The target was a DUF4911 domain-containing protein from Nitrospinota, and the sequence used may represent one domain of it.

Target sequence: MQPPHTDSVQWILEVEPKDIAYIVGTFEAYDGLAVVRTLDPKRGHIELMITPDFESDVASVVEALSREIPVQILSR

Its binding site was largely helical and was engaged mainly by two helices of an 82-residue minibinder.

Starting binder: NPSSMDFTKYFKMDEKTLKRAFRLLYLMAKKAGKLSPKNIGKAVIALAKDFPKDKKAADELKKEFKKKGEKGFFNAFLNFIN

Co-folded model of the target and the binder:
């Protein structure tokens, strides 16, 4: 049974495929910010389901990450 | 060196990719105000469950965490990413 997510905020990111594993793995390893999954590994599309209270924190992390690797927010 | 360990033996990532993942764990913890030896240790062990070198990797890493203690493991983590 999947948890309800009626209050979650959805972001879709695009990264280079080679960076998927470390991004997805590290979001999964660092519990409490977002639920993460890969939507399209060939295109590097990653979904973040973000607890609303942490959206600003996730935004800060993604912004800092974008200085180290190419990250594009496809939708938010 | 008691503060040094080879983390690559626990993960199926190459060293460059693993260092980037570890730096991301550090960044995420820092930005969330949750940077601590305990939280980093738990995150590193959890990462090993997702990308283990072999079936025993996460358990062996957890044993190292207990052996070195939170502070010792954290120092090894910091040395690895520097």
């Amino acid at each position: 049974m999947q948890p309800p997510h009626t209050d979650s905020v959805q972001w879709i990111l695009e990264v280079e495929p080679k960076d998927i594993a470390y991004i997805v793995g590290t979001f999964e390893a660092y519990d409490g910010l977002a639920v993460v999954r890969t939507l399209d590994p060939k295109r590097g599309h990653i979904e973040l389901m973000i607890t609303p209270d942490f959206e600003s924190d996730v935004a800060s992390v993604v912004e800092a990450l974008s200085r180290e690797i190419p990250v594009q927010i496809l939708s938010r | 060196n008691p503060s040094s360990m080879d983390f690559t033996k626990y993960f199926k990532m190459d060293e460059k990719t693993l260092k980037r993942a570890f730096r991301l764990l550090y960044l995420m913890a820092k930005k969330a105000g949750k940077l601590s030896p305990k939280n980093i240790g738990k995150a590193v062990i959890a990462l090993a469950k997702d990308f283990p070198k072999d079936k025993k990797a996460a358990d062996e890493l957890k044993k190292e965490f207990k052996k070195k203690g939170e502070k010792g493991f954290f120092n090894a983590f910091l040395n690895f990413i520097n």

One stretch of the target site ran from Lys18 to Leu33, mixing aromatic, small and charged residues, and another ran from Asp57 to Ile69. All structures and binding effects reported here were computed, and none was measured. Each variant was compared with its parent, the best design at that point.

Benchmarked against the starting design, the variant with leucine in place of Ala21 ranked lower for predicted binding. This alanine in the binder's first helix had rested against target Tyr22. The variant could not be placed reliably, so crowding by leucine was only a possible explanation.

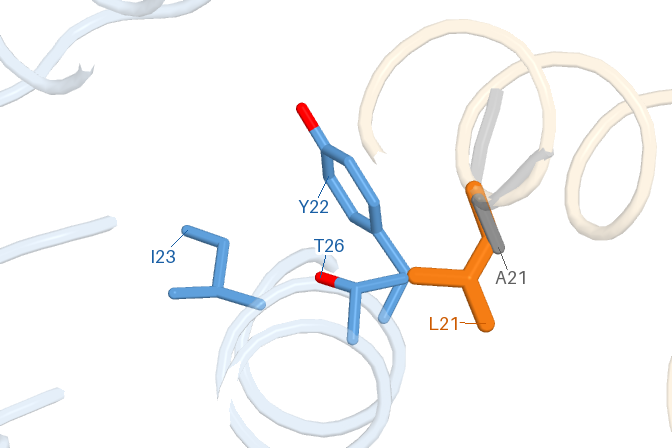
Leucine in place of Ala21, overlaid on the parent's pose near target Tyr22 and Thr26, with the old side chain gray, the new one orange and target residues blue. Each close-up shows one of several predicted models, with close polar atoms joined by dashes; the text counts only contacts that most of the models share.

With glycine in place of Leu27 and serine in place of Ala32, predicted binding went down. In the first helix, Leu27 had grazed target Val61 and Ala64, and Ala32 target Tyr30 and Leu33. No dependable complex emerged, although glycine may have destabilized the helix.

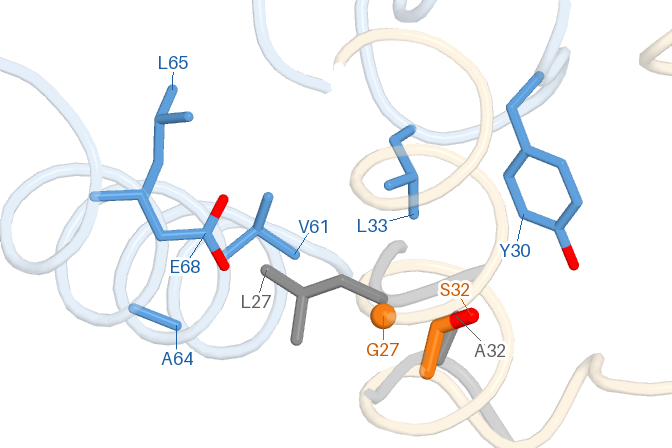
Glycine at 27 and serine at 32, overlaid on the parent's pose near target Tyr30, Leu33, Val61 and Ala64.

Tyrosines in place of Leu24 and Asn39 loosened the binder's modelled hold. Leu24 had lain against target Tyr22, Thr26 and Leu65, while Asn39, in the second helix, only brushed target Tyr30. The new geometry was uncertain, but a bulky ring may have fitted the leucine's space poorly.

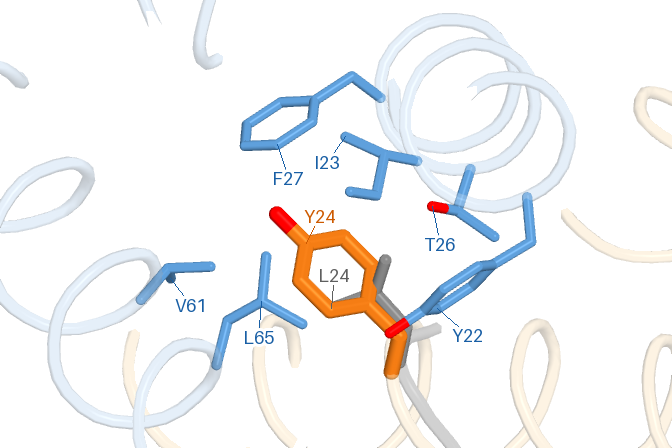
Tyrosine in place of Leu24, overlaid on the parent's pose near target Tyr22, Thr26 and Leu65.

The variant with phenylalanine in place of Leu25, methionine in place of Leu47 and glutamate in place of Phe51 ranked below the parent for predicted binding. The original side chains had covered target Ala21, Gly25, Thr26 and Ala29. That surface offered glutamate no countercharge, though without a reliable pose the cause remained open.

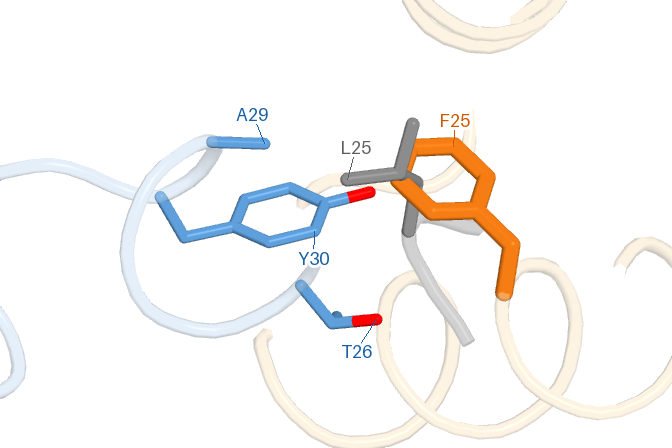
Phenylalanine in place of Leu25, with target Thr26, Ala29 and Tyr30.

Computed binding fell with leucine in place of Ala43. This second-helix alanine had only just reached target Ala29 and Tyr30. The variant had no trustworthy placement, perhaps because the gap was too narrow for leucine.

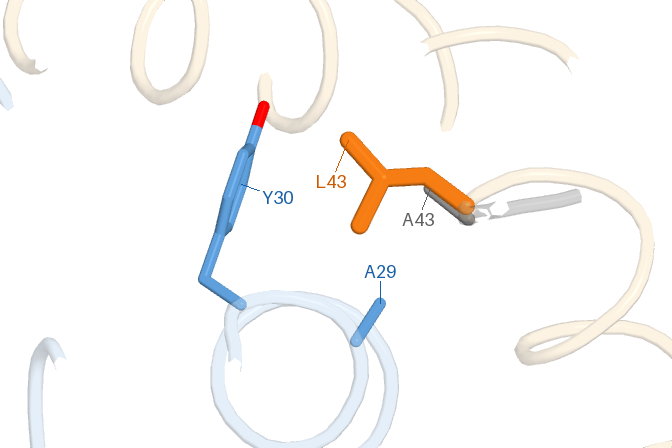
Leucine in place of Ala43, with target Ala29 and Tyr30.

Serine in place of Ala43, isoleucine in place of Ala46 and alanine in place of Leu47 gave a looser predicted hold. All three positions had faced target Ala29, and Leu47 also covered target Gly25. Shortening the leucine plausibly removed useful packing, but the complex was too uncertain to show this.

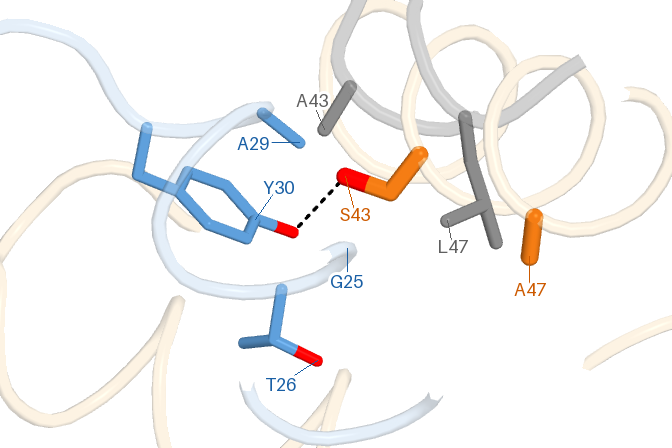
Serine at 43 and alanine at 47, with target Gly25, Ala29 and Tyr30.

Against the parent, the variant with threonine in place of Ala32, lysine in place of Ala46 and arginine in place of Asp50 ranked far higher for predicted binding. Where alanine had scarcely touched, Thr32 hydrogen-bonded to target Tyr30 and met target Leu33 and Phe54. Lys46 kept the contact with target Ala29 and added a salt bridge to target Asp31. Arg50 turned a like-charge encounter with target Glu28 into another salt bridge. Better charge matching probably contributed, although no replacement was tested alone. All three were carried forward.

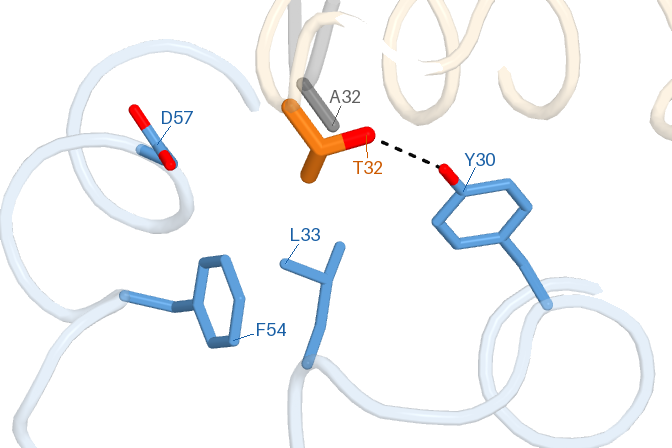
Threonine in place of Ala32, with target Tyr30, Leu33 and Phe54.

With leucine in place of Arg20, threonine in place of Leu25 and methionine in place of Arg50, predicted binding declined. Leu20 still met target Tyr22, while position 25 exchanged target Thr26 for Tyr30. Met50 lay against target Glu28 but could not pair with its charge, a likely part of the cost.

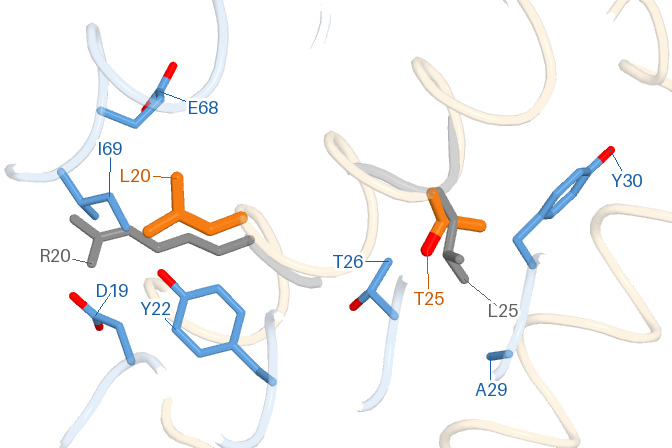
Leucine at 20 and threonine at 25, with target Tyr22, Thr26, Tyr30 and Glu68.

Methionine in place of Leu24 and glutamine in place of Lys46 made the modelled hold far looser. Met24 kept target Thr26 and reached target Leu65, but neutral Gln46 lost both the bridge to target Asp31 and the contact with target Ala29. Binder Thr32 also lost its hydrogen bond, and binder Leu47 its packing against target Thr26 and Ala29, suggesting a wider shift.

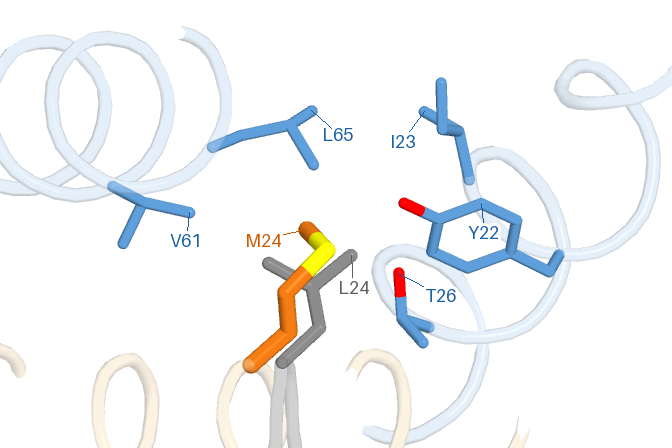
Methionine in place of Leu24, with target Thr26 and Leu65.

The variant with isoleucine in place of Leu25 and tyrosine in place of Lys46 ranked lower for computed binding. Ile25 preserved the contact with target Thr26. Tyr46 leaned on target Glu28 and Ala29 without bridging to Asp31, suggesting that packing was a poor substitute for positive charge.

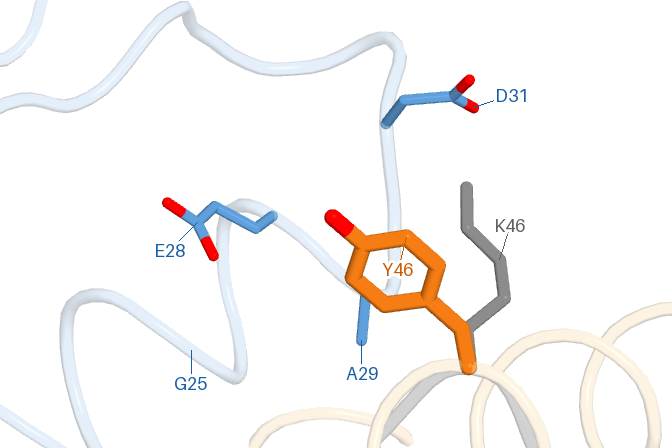
Tyrosine in place of Lys46, with target Glu28, Ala29 and Asp31.

Predicted binding dropped sharply with arginine in place of Met28 and alanine in place of Lys31. Met28 had nestled among target Thr26, Phe27, Tyr30, Leu33 and Val61, and Lys31 had touched target Ser60. No reliable arrangement was found, possibly because this largely hydrophobic pocket could not accommodate a charge.

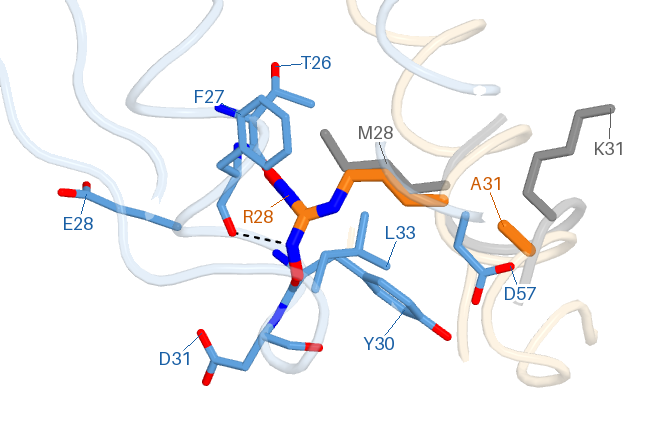
Arginine at 28 and alanine at 31, with target Phe27, Tyr30, Leu33 and Asp57.

Threonine in place of Met28, on its own, loosened the predicted hold. Of the target's pocket residues, it retained only Tyr30, and the hydrogen bond from binder Thr32 disappeared. The short, branched side chain apparently lacked methionine's reach.

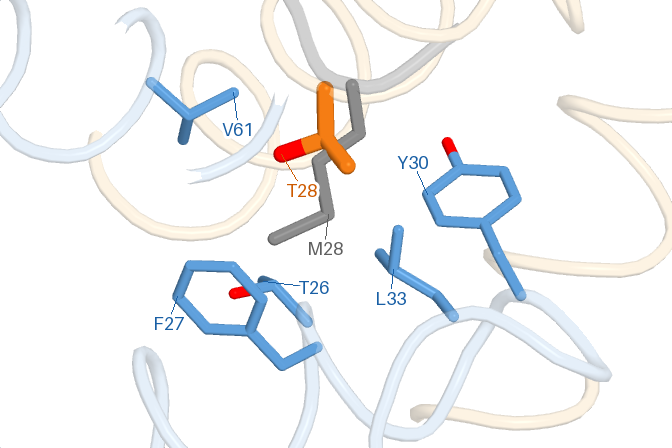
Threonine in place of Met28, with target Thr26, Phe27, Tyr30, Leu33 and Val61.

Compared with the parent, the variant with isoleucine in place of Ala21 and asparagine in place of Leu24 ranked far lower for predicted binding. The original residues had contacted target Tyr22 and Thr26, respectively. Bulk at 21 and polarity at 24 were both plausible liabilities, but the variant's placement was unresolved.

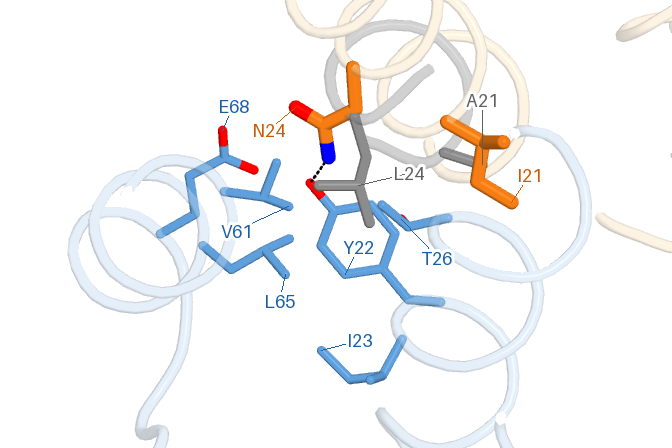
Isoleucine at 21 and asparagine at 24, with target Tyr22, Ile23 and Thr26.

With threonine in place of Asn39, computed binding rose greatly. Asparagine had made no lasting contact, whereas threonine settled against target Tyr30, its methyl group perhaps suiting the aromatic ring. Contacts with target Ile69 and Leu33 were lost from binder Arg20 and Thr32, respectively. This variant became the parent.

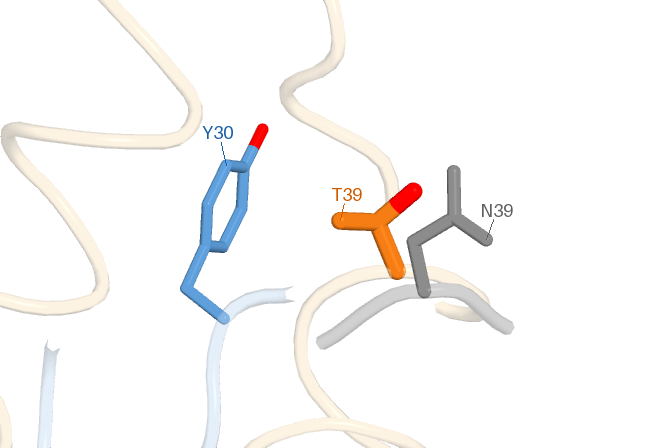
Threonine in place of Asn39, with target Tyr30.

Serine in place of Leu27 and glutamine in place of Lys31 tightened the modelled hold. Ser27 gave up most of leucine's contact with target Val61 and Ala64, while Gln31 kept target Ser60 and Val61 and added Asp57. Binder Arg23 gained a salt bridge to target Glu68, and binder Arg20 regained target Ile69. The first helix may have seated better, and both replacements were kept.

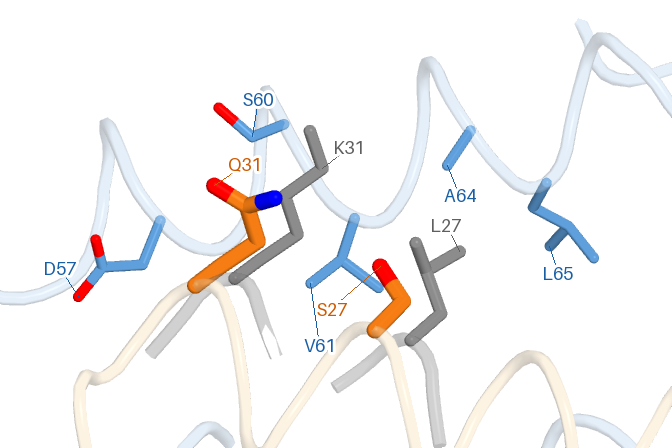
Serine at 27 and glutamine at 31, with target Asp57, Ser60, Val61 and Ala64.

The variant with isoleucines in place of Ser27 and Met28 and alanine in place of Gln31 ranked lower for predicted binding. Ile27 restored packing against target Val61 and Ala64, but Ile28 missed target Leu33, and Ala31 hardly reached glutamine's partners. Binder Thr32 lost its hydrogen bond as well. These losses seemingly outweighed the added packing.

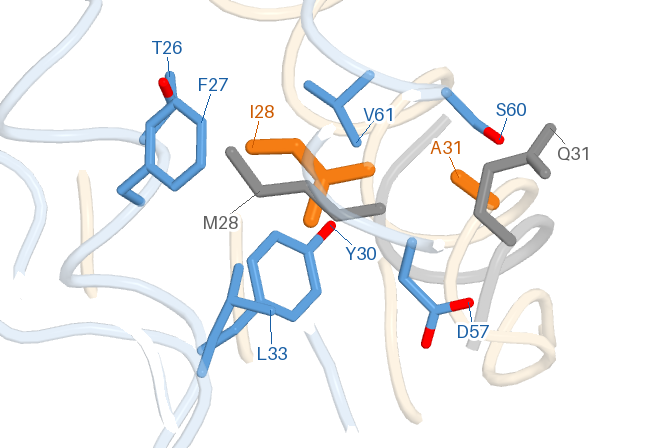
Isoleucine at 28 and alanine at 31, with target Tyr30, Leu33, Asp57 and Val61.

With arginines in place of Lys34 and Lys46, predicted binding stayed about level, and the parent was retained. Loop position 34 remained marginal to the interface. Arg46 kept target Ala29 but lacked the hydrogen bond that lysine made in this parent to the backbone of target Glu28. Conserving the positive charge may have sufficed.

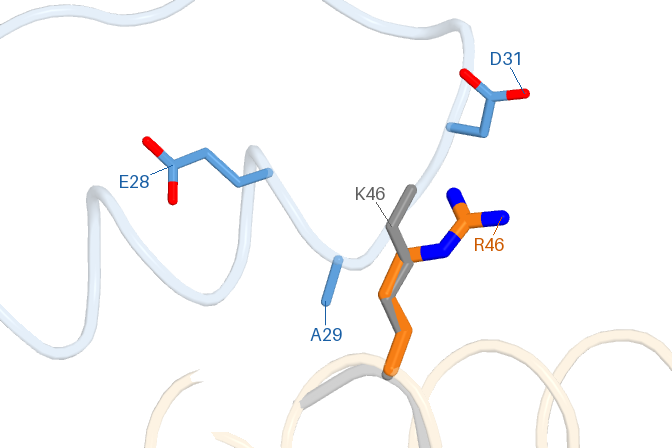
Arginine in place of Lys46, with target Glu28, Ala29 and Asp31.

Methionine in place of Thr17, leucine in place of Gln31 and phenylalanine in place of Leu47 weakened the computed hold. Met17 still met target Tyr22 and Phe47 added target Gly25, but Leu31 lost target Asp57. Binder Arg23 and Phe51 also parted from target Glu68 and Tyr22, respectively. The individual effects could not be separated.

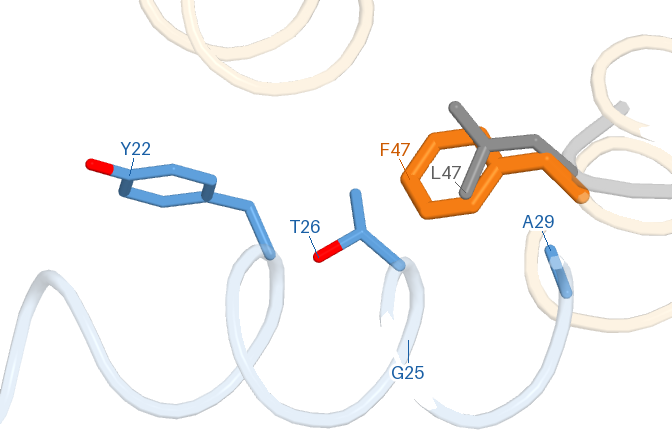
Phenylalanine in place of Leu47, with target Gly25, Thr26 and Ala29.

Benchmarked against the parent, the variant with isoleucine in place of Leu25 and tyrosine in place of Thr32 ranked far lower for predicted binding. Ile25 again kept target Thr26. Tyr32 spread over target Tyr30, Gly32, Leu33 and Phe54 but forfeited the hydrogen bond to Tyr30 and the contact with Asp57. That exchange may have been costly, although Ile25 had also appeared in an earlier lower-ranked variant.

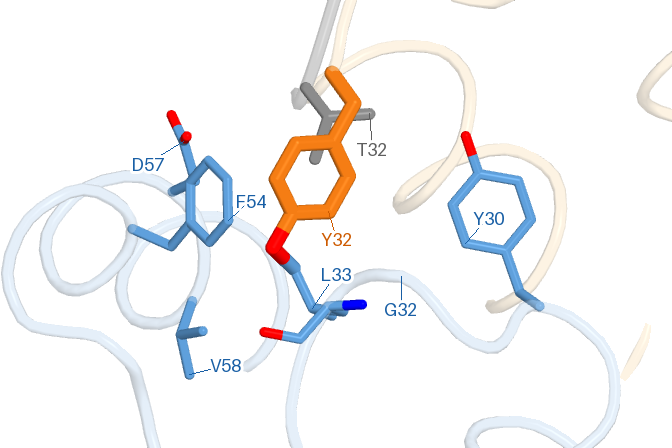
Tyrosine in place of Thr32, with target Tyr30, Gly32, Leu33 and Phe54.

The best design overall carried Ser27, Gln31, Thr32, Thr39, Lys46 and Arg50, and ranked far above the start for predicted binding, with a confidently modelled interface.

Final binder: NPSSMDFTKYFKMDEKTLKRAFRLLYSMAKQTGKLSPKTIGKAVIKLAKRFPKDKKAADELKKEFKKKGEKGFFNAFLNFIN

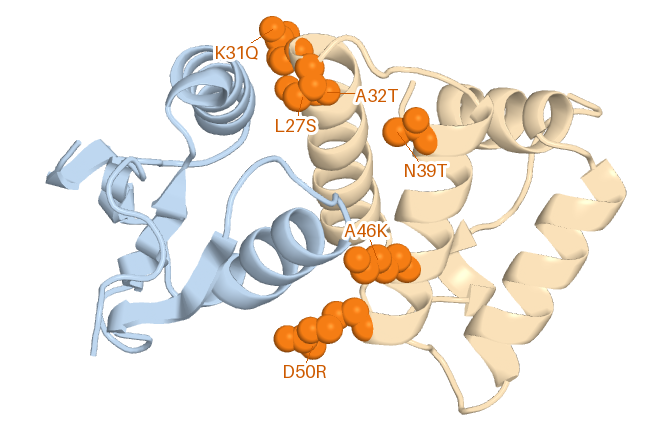
The final complex, with the target pale blue, the binder pale orange and side chains differing from the start as orange spheres.

Taken together, the predictions favored a hydrophobic center, with binder Met28 reaching target Phe27, Tyr30, Leu33 and Val61, and binder Leu24, Leu25, Leu47 and Phe51 covering the helix around target Thr26. Around it they favored threonines at binder positions 32 and 39, one hydrogen-bonding to target Tyr30 and the other resting against it. They also favored positive side chains at 46 and 50 near target Glu28 and Asp31, and the pairing of a small Ser27 with a polar Gln31 opposite the helix bearing target Val61. Variants fared worse in the predictions when they enlarged binder Ala21 or Ala43, shortened or charged Met28, removed the positive charge at 46 or 50, or put aromatic rings at 24, 25, 32 or 47. Of these, only leucine at 21, leucine at 43 and threonine at 28 were tested singly.